Reading the interface of a minibinder for an mRNA interferase

The starting design is a 63-residue minibinder with two helices, both of which lie against the target, an mRNA interferase from Actinomycetota. Nothing here has been made or tested, so structures and binding effects alike are computed.

Target: MSALRGEVWLIDFGDPIGREQAGRRPAVVISADALNESRAGVIIVVPTTTRYRGLPSHIELDPASSGLSEISYAKCEDVKSISEERQIARLGLIGQEPLFEIGRVLRLLFDI

Starting design: PSRLELLKTEKGMLQIQHIILTKAAKENEGNGENDAGMLEMLEVFAEAIESLAVRVKEAEAAQ

Predicted starting complex, target first:
């Protein structure tokens, strides 16, 4: 059950530590398909929130295309690798424009 | 987005994945199979990043 880049998955992030988001939350897979299909056993995701904060690192996701029930925001500053075992269910796929914008913001955050 | 911007974004995304995986590999200190798969992917990403860097330079020169 390999994720593809741009898919939205329900992920079990477990119990919170500090300011981390916890529990089962949708996230956008941003890792390359080659990584997702590999023996590395990890994927790289950007978690989502339904709270609007107006931050430049938060990318709006349209619910109709992404399989989400309401307008959501990909929190690029929260990008992280997770064990593929934390994947619960595929919810949908984000559009090409938000996926490009996530990449652009991540490049800025990493100074690359 | 322009072709140059698409290439830069693709290269950047591979660089980000490489950075994150490098850190994870160092912090985990080795679980045989997971470390082997991580090291393999790090090598694959390094080669792809180098290839994309050439393509970005060529696209910049063509501007």
């Amino acid at each position: 059950m390999s994720a593809l880049r741009g898919e939205v998955w329900l992920i079990d992030f477990g119990d919170p530590i500090g300011r981390e988001q916890a529990g089962r939350r949708p996230a956008v897979v941003i890792s390359a398909d080659a990584l997702n299909e590999s023996r590395a056993g990890v994927i790289i995701v950007v978690p989502t929130t339904t709270r609007y904060r107006g931050l430049p690192s938060h990318i709006e996701l349209d619910p109709a295309s992404s399989g989400l029930s309401e307008i959501s925001y990909a929190k690029c500053e929260d990008v992280k690798s997770i064990s593929e075992e934390r994947q619960i269910a595929r919810l949908g796929l984000i559009g090409q424009e938000p996926l490009f914008e996530i990449g652009r913001v991540l490049r800025l955050l990493f100074d690359i | 987005p322009s072709r140059l911007e698409l290439l830069k974004t693709e290269k950047g995304m591979l660089q980000i994945q490489h950075i994150i995986l490098t850190k994870a590999a160092k912090e985990n200190e080795g679980n045989g199979e997971n470390d082997a798969g991580m090291l393999e992917m790090l090598e694959v990403f390094a080669e792809a990043i180098e290839s994309l860097a050439v393509r970005v330079k060529e696209a910049e020169a063509a501007q």

The binder's first helix runs T9, M13, I16, I19 and I20 along a largely nonpolar target surface that includes I30, I44, F100, G103, L106 and F110. Binder Q17 hydrogen-bonds to the backbone of target A32. From the second helix, M38, M41 and F45 cover a patch around target L35 and A40.

What happens with E5N/L6Y/I16N? Binder E5 grazes target F100, L6 rests on it, and I16 meets target L106, F110 and I112.

Prediction: The mutant underperforms badly in silico, with no reliable bound arrangement. A polar amide among nonpolar neighbors at position 16 is a plausible cause, though three edits share the blame.

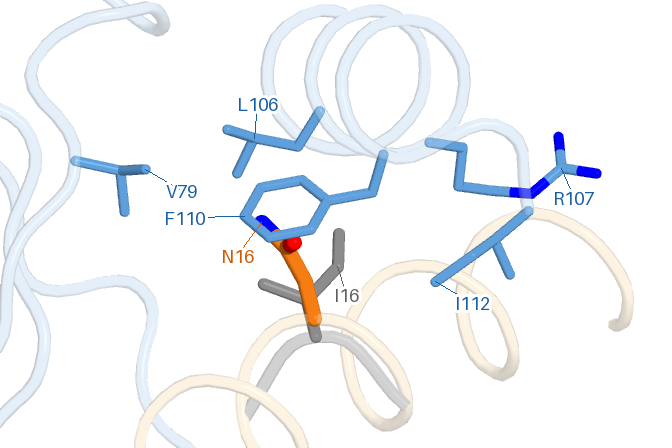
I16N laid onto the earlier pose near target L106, F110 and I112, with the old side chain gray, the new one orange and target residues blue. Dashes in these pictures mark polar contacts in a single prediction; the text counts only contacts that most of the models share.

How does K8R/G12D/I16L fare? Binder K8 makes a backbone hydrogen bond with target R107, G12 brushes target R107 and I112, and I16 sits against target L106, F110 and I112.

Prediction: The calculation strongly disfavors it and cannot place the binder confidently. Aspartate may crowd a spot where glycine needs little room, or leucine may fit poorly.

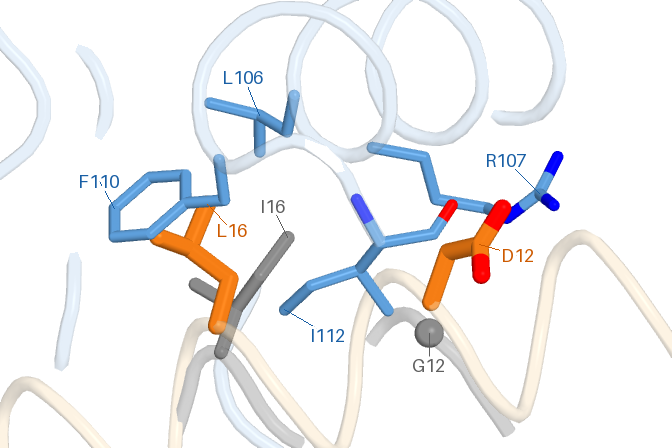
I16L and G12D laid onto the earlier pose beside target L106, R107, F110 and I112.

What about I19F/L21E? Binder I19 leans on target F110, and L21 on target L35.

Prediction: Binding is predicted to weaken sharply, and no dependable complex emerges. Burying glutamate's charge against a leucine could be costly, as could the added bulk of phenylalanine.

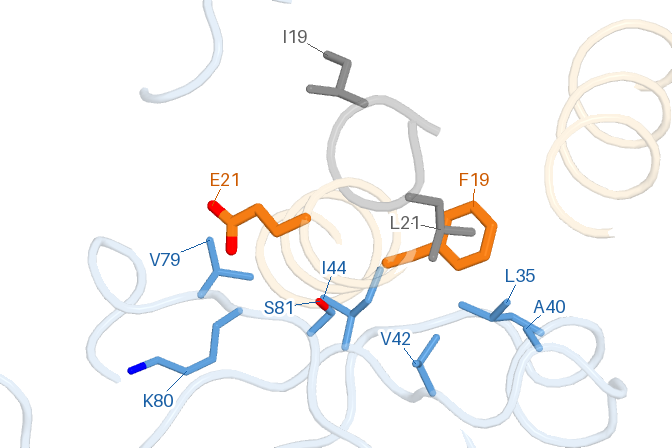
L21E and I19F laid onto the earlier pose near target L35, V42 and I44.

What does I16L do alone? The binder's isoleucine touches target L106, F110 and I112.

Prediction: This mutant falls far behind in silico, its placement uncertain. Leucine has the same size and greasiness but branches one carbon farther out, which suggests that this site reads shape closely.

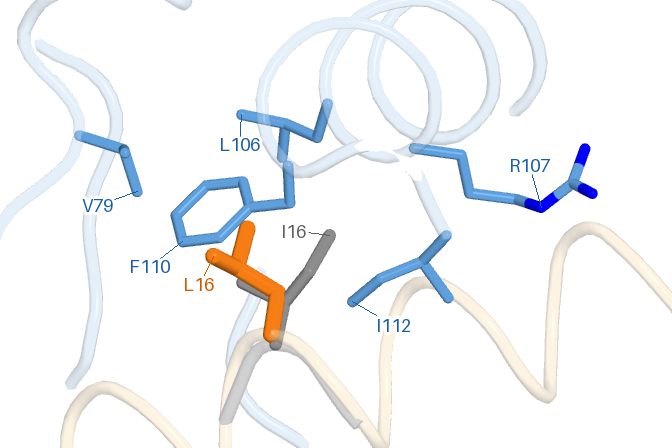
I16L laid onto the earlier pose among target L106, F110 and I112.

Where does P1M/M13F/M41Q lead? Binder P1 touches target F100, M13 reaches target R5, I30, G103 and L106, and M41 covers target A34, L35 and S38.

Prediction: It is heavily disfavored, and the calculation settles on no convincing pose. A rigid ring may not follow the flexible path of M13, and glutamine makes position 41 more polar, but neither is isolated.

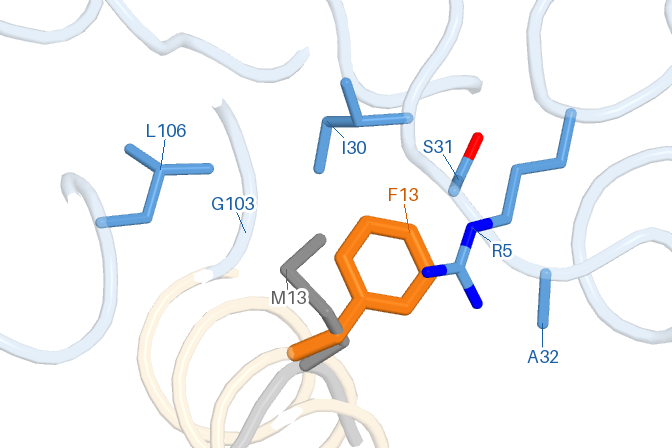
M13F laid onto the earlier pose near target R5, I30, G103 and L106.

What follows from T9H? Binder T9 lies against target F100 and G103.

Prediction: The mutant outperforms the start by a wide margin in silico and becomes the best design so far. H9 keeps both partners, and its longer side chain may better fill the space over the glycine. Binder I16 gains target R107, while binder L6, K8 and M13 lose their links to target F100, R107 and L106 respectively, suggesting a small shift in seating.

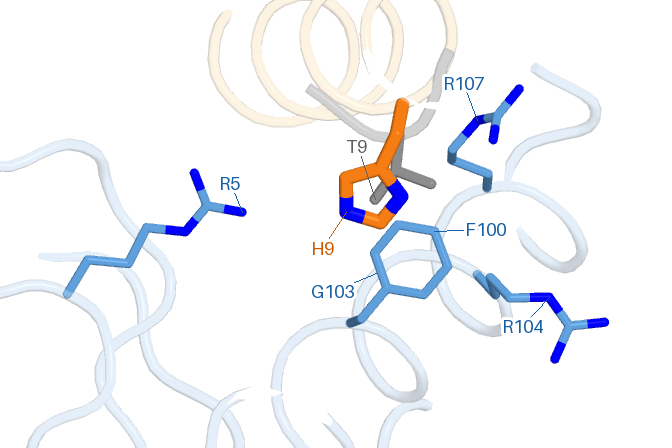
T9H beside target F100, G103 and R104.

With H9 in place, how does A24Q/E40D/F45A compare? Binder A24 just reaches target S81, E40 forms a salt bridge with target R39, and F45 rests on target L35.

Prediction: A large weakening of binding is predicted. Q24 gains a hydrogen bond to target S81, but the shorter D40 and A45 hold no lasting contact. One polar bond apparently cannot repay a lost ion pair and lost nonpolar cover.

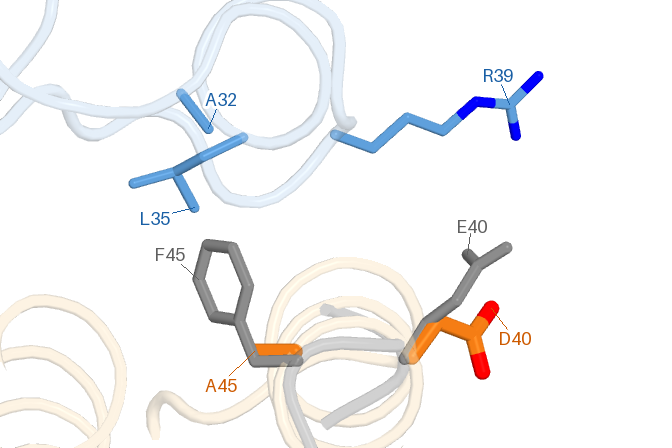
F45A and E40D with target A32, L35 and R39.

What comes of P1A/I16L? Binder P1 meets target F100, and I16 now touches target L106, R107 and F110.

Prediction: The mutant trails the best design so far by a long way in silico and finds no trustworthy pose. Since I16L does this alone in the starting design, it is the likelier cause.

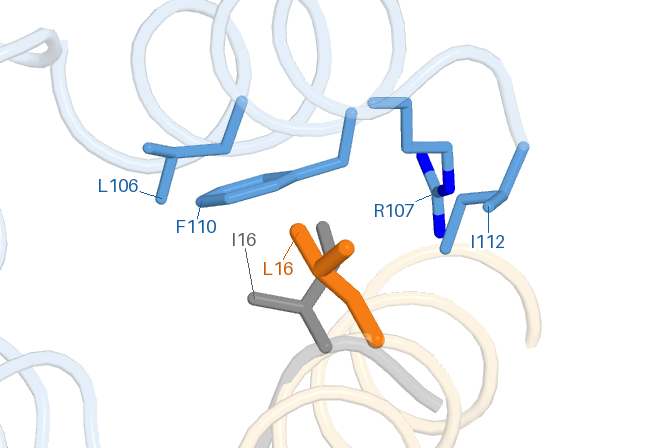
I16L beside target L106, R107 and F110.

How about M13Q/Q15V? Binder M13 lies on target I30 and G103, and Q15 on target I112.

Prediction: The calculation disfavors the pair strongly, leaving the binding mode unresolved. Glutamine offers methionine's reach without its nonpolar tip, and valine is short and less at home in a helix, so either could matter.

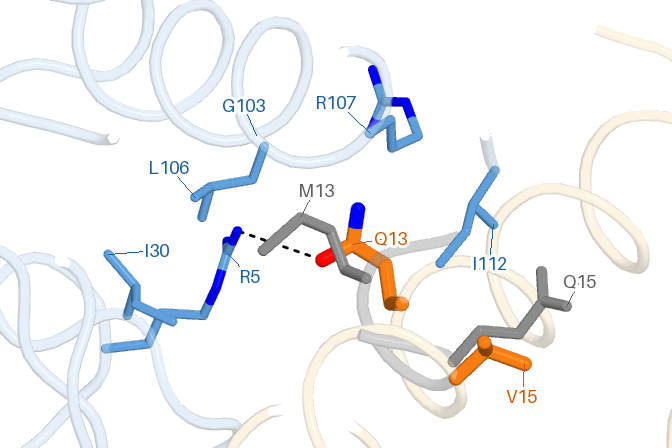
M13Q and Q15V near target I30, G103 and I112.

What is the effect of Q15R/I20E/N34L? Binder Q15 touches target I112, I20 nestles among target I44, V79, S81 and F110, and N34 lies on target A40, hydrogen-bonding to its backbone.

Prediction: The edits are predicted to weaken binding greatly, and no credible complex forms. A charge in the oily hollow around position 20 is the chief suspect, although L34 also cannot make that side-chain hydrogen bond.

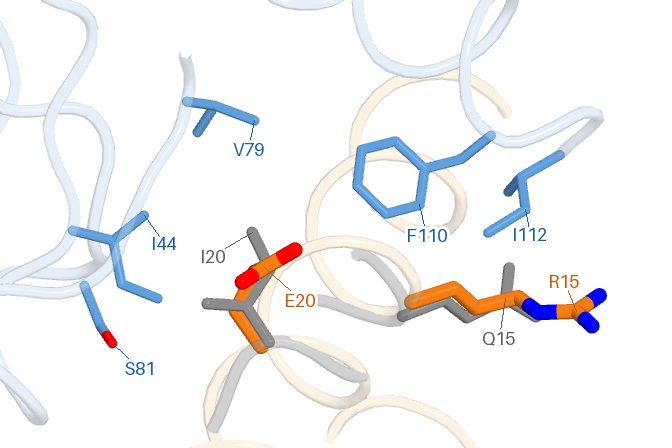
I20E and Q15R laid onto the earlier pose near target I44, V79, F110 and I112.

What does L21P bring? Binder L21, in the first helix, presses on target L35.

Prediction: It underperforms severely in silico, without a well-defined pose. Proline lacks both leucine's nonpolar reach and the backbone NH a helix needs, so contact and fold may suffer together.

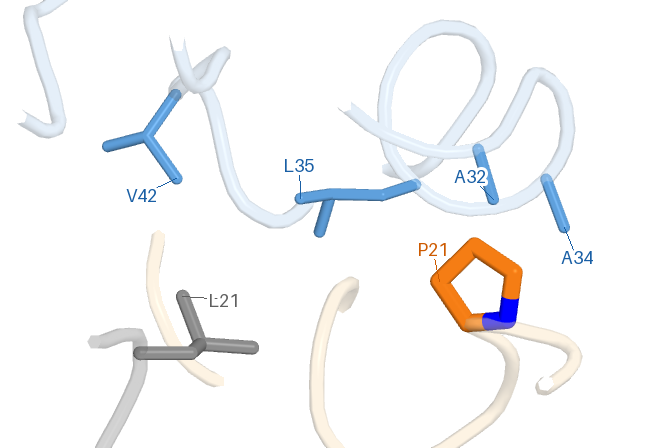
L21P laid onto the earlier pose near target A32, L35 and V42.

And F45W? The binder's phenylalanine covers target L35.

Prediction: The mutant is disfavored, though not drastically. W45 touches target A32 and A34 as well as L35, so lost contact is not the explanation. The larger ring may simply sit less comfortably there.

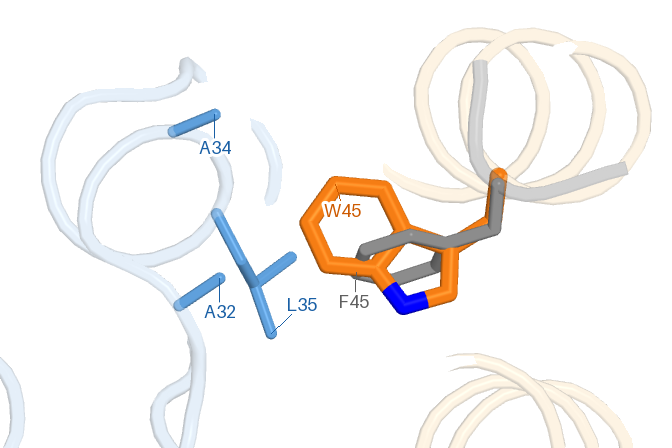
F45W against target A32, A34 and L35.

What should we expect of E5D/G32K? Neither binder residue keeps regular contact with the target.

Prediction: The pair is predicted to strengthen binding, and both edits join H9 in the best design so far. D5 and K32 also stay off the target, so contacts do not explain the gain. Replacing a flexible glycine might steady the second helix.

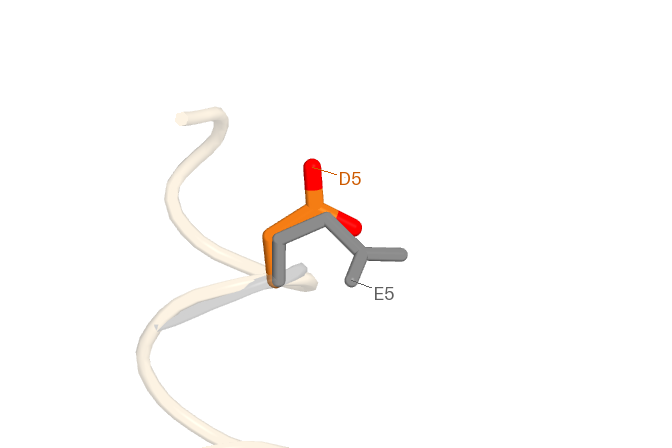
E5D, with no target residue close enough to draw.

How does R55Q turn out? Binder R55, on the second helix, has no lasting partner on the target.

Prediction: The calculation sees essentially no difference, and the edit is not kept. Q55 makes no regular contact either, so this charge seems to matter little.

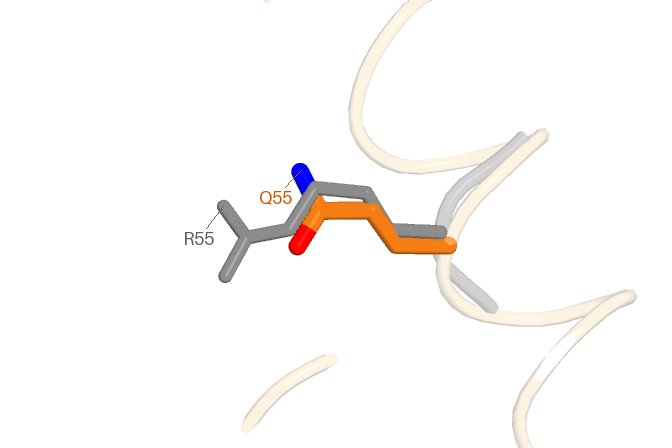
R55Q, with no target residue in range.

What do H9N/N34A do together? Binder H9 rests on target F100 and G103, while N34 touches target A40 and now hydrogen-bonds to the backbone of target R39.

Prediction: The mutant runs about level in silico and is not adopted. N9 keeps both partners and hydrogen-bonds to the backbone of target R104, whereas A34 only skims target R39 and A40. Binder L6 picks up target F100, and M13 gains target I30 and L106. Gains and losses may cancel.

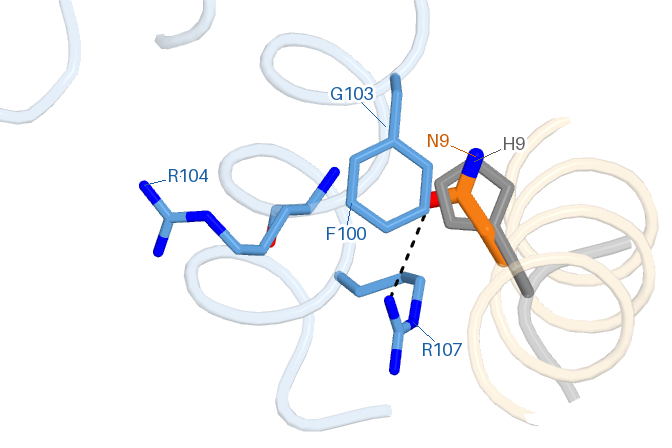
H9N near target F100, G103 and R104.

What of L14N/D35H/E50K? None of these binder residues touches the target consistently.

Prediction: The mutant outperforms the best design so far in silico, and all three edits are carried forward. The new residues remain off the interface, but binder H9 gains a hydrogen bond to the backbone of target F100. The effect is probably indirect, and no single edit can be credited.

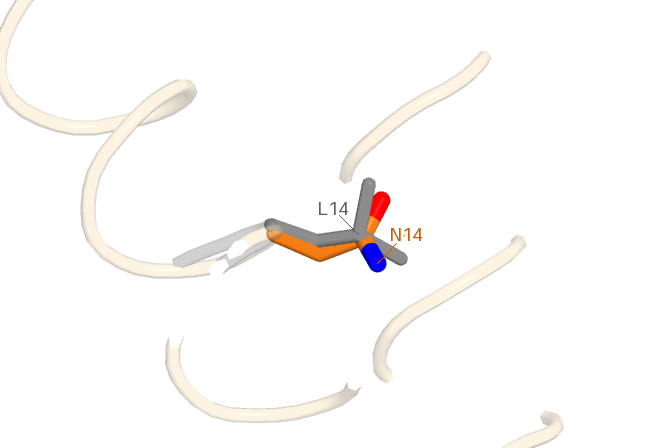
L14N, with no target residue near enough to show.

How does H9N/M13F/I20V perform? Binder H9 has that hydrogen bond and lies over target F100 and G103, M13 touches target I30 and G103, and I20 meets target I44, V79 and F110.

Prediction: Predicted binding weakens steeply, and the pose becomes unreliable. N9 is tolerated in H9N/N34A, so suspicion falls on a bulky ring at 13 or a valine too short for the hollow at 20.

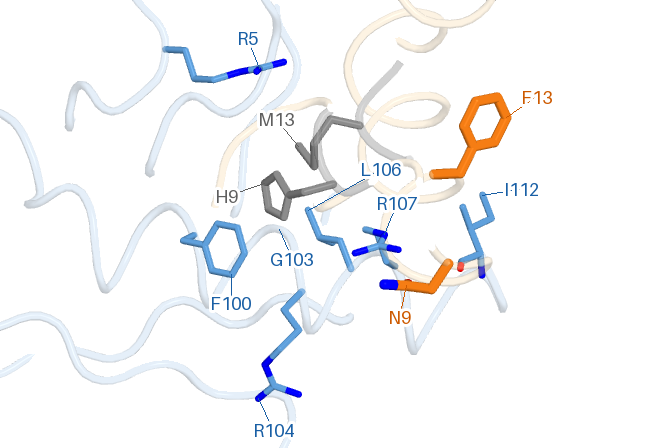
M13F and H9N laid onto the earlier pose near target F100, G103 and L106.

And if the edits are H9N/M13F/I16V? Binder H9 and M13 start from those same contacts, and I16 lies against target L106, R107 and F110.

Prediction: This mutant is also strongly disfavored, with no clear docking. Valine keeps isoleucine's branch but lacks a carbon and may leave a gap, though M13F could equally be responsible.

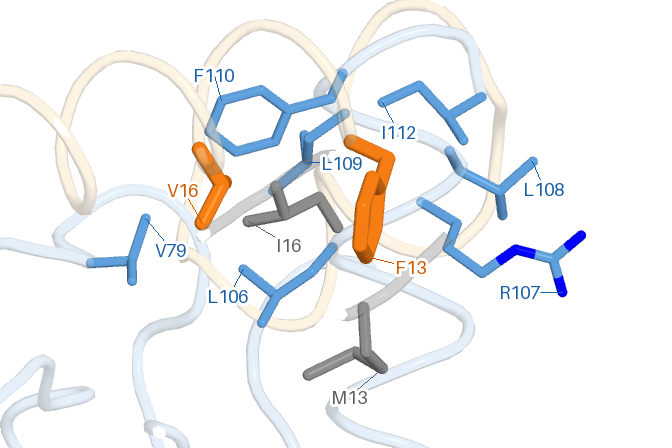
M13F and I16V laid onto the earlier pose near target L106, R107 and F110.

What happens with I16E? Binder I16 again starts against target L106, R107 and F110.

Prediction: It underperforms by far in silico and yields no firm pose. Despite the nearby target arginine, the site probably needs a closely fitting nonpolar side chain.

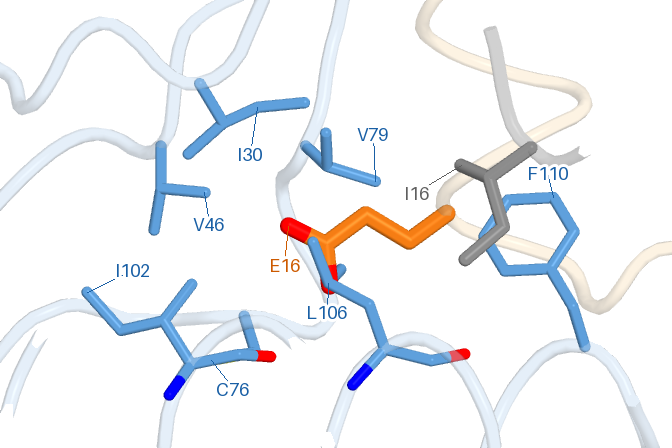
I16E laid onto the earlier pose near target V79, L106 and F110.

The overall best design carries E5D/T9H/L14N/G32K/D35H/E50K. It far outperforms the start in silico, and its interface is predicted with confidence.

Final design: PSRLDLLKHEKGMNQIQHIILTKAAKENEGNKENHAGMLEMLEVFAEAIKSLAVRVKEAEAAQ

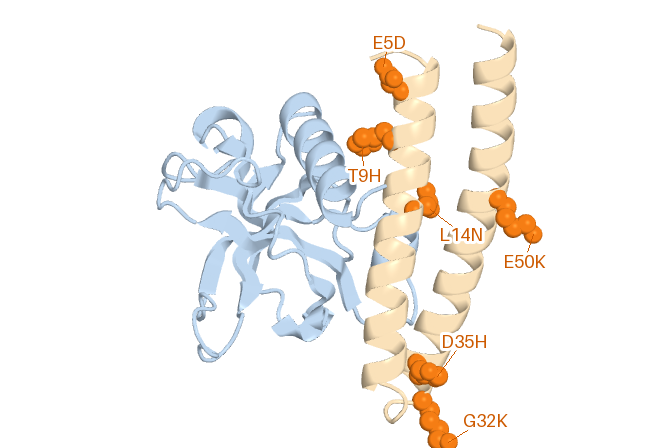
The final complex, with the target pale blue, the binder pale orange and side chains that differ from the start as orange spheres.

What, then, does this target want? The predictions favor a closely fitted nonpolar stripe on the binder's first helix: isoleucine at 16 against target L106 and F110, and leucine at 21 against target L35. Binder M13, I19 and I20 complete the stripe, though their evidence comes only from combined edits. At binder position 9, over target F100 and G103, histidine is much preferred to threonine, and asparagine may also serve. On the second helix, phenylalanine at 45 is favored over tryptophan, alongside binder M38 and M41.

Polar contacts accompany this core in the model: binder Q17 bonds to the backbone of target A32, and binder E10 and E40 pair with target R5 and R39. Positions off the interface leave room for predicted gains. The calculation argues against charges in the nonpolar stripe, proline at 21, and even so mild a change as leucine at 16.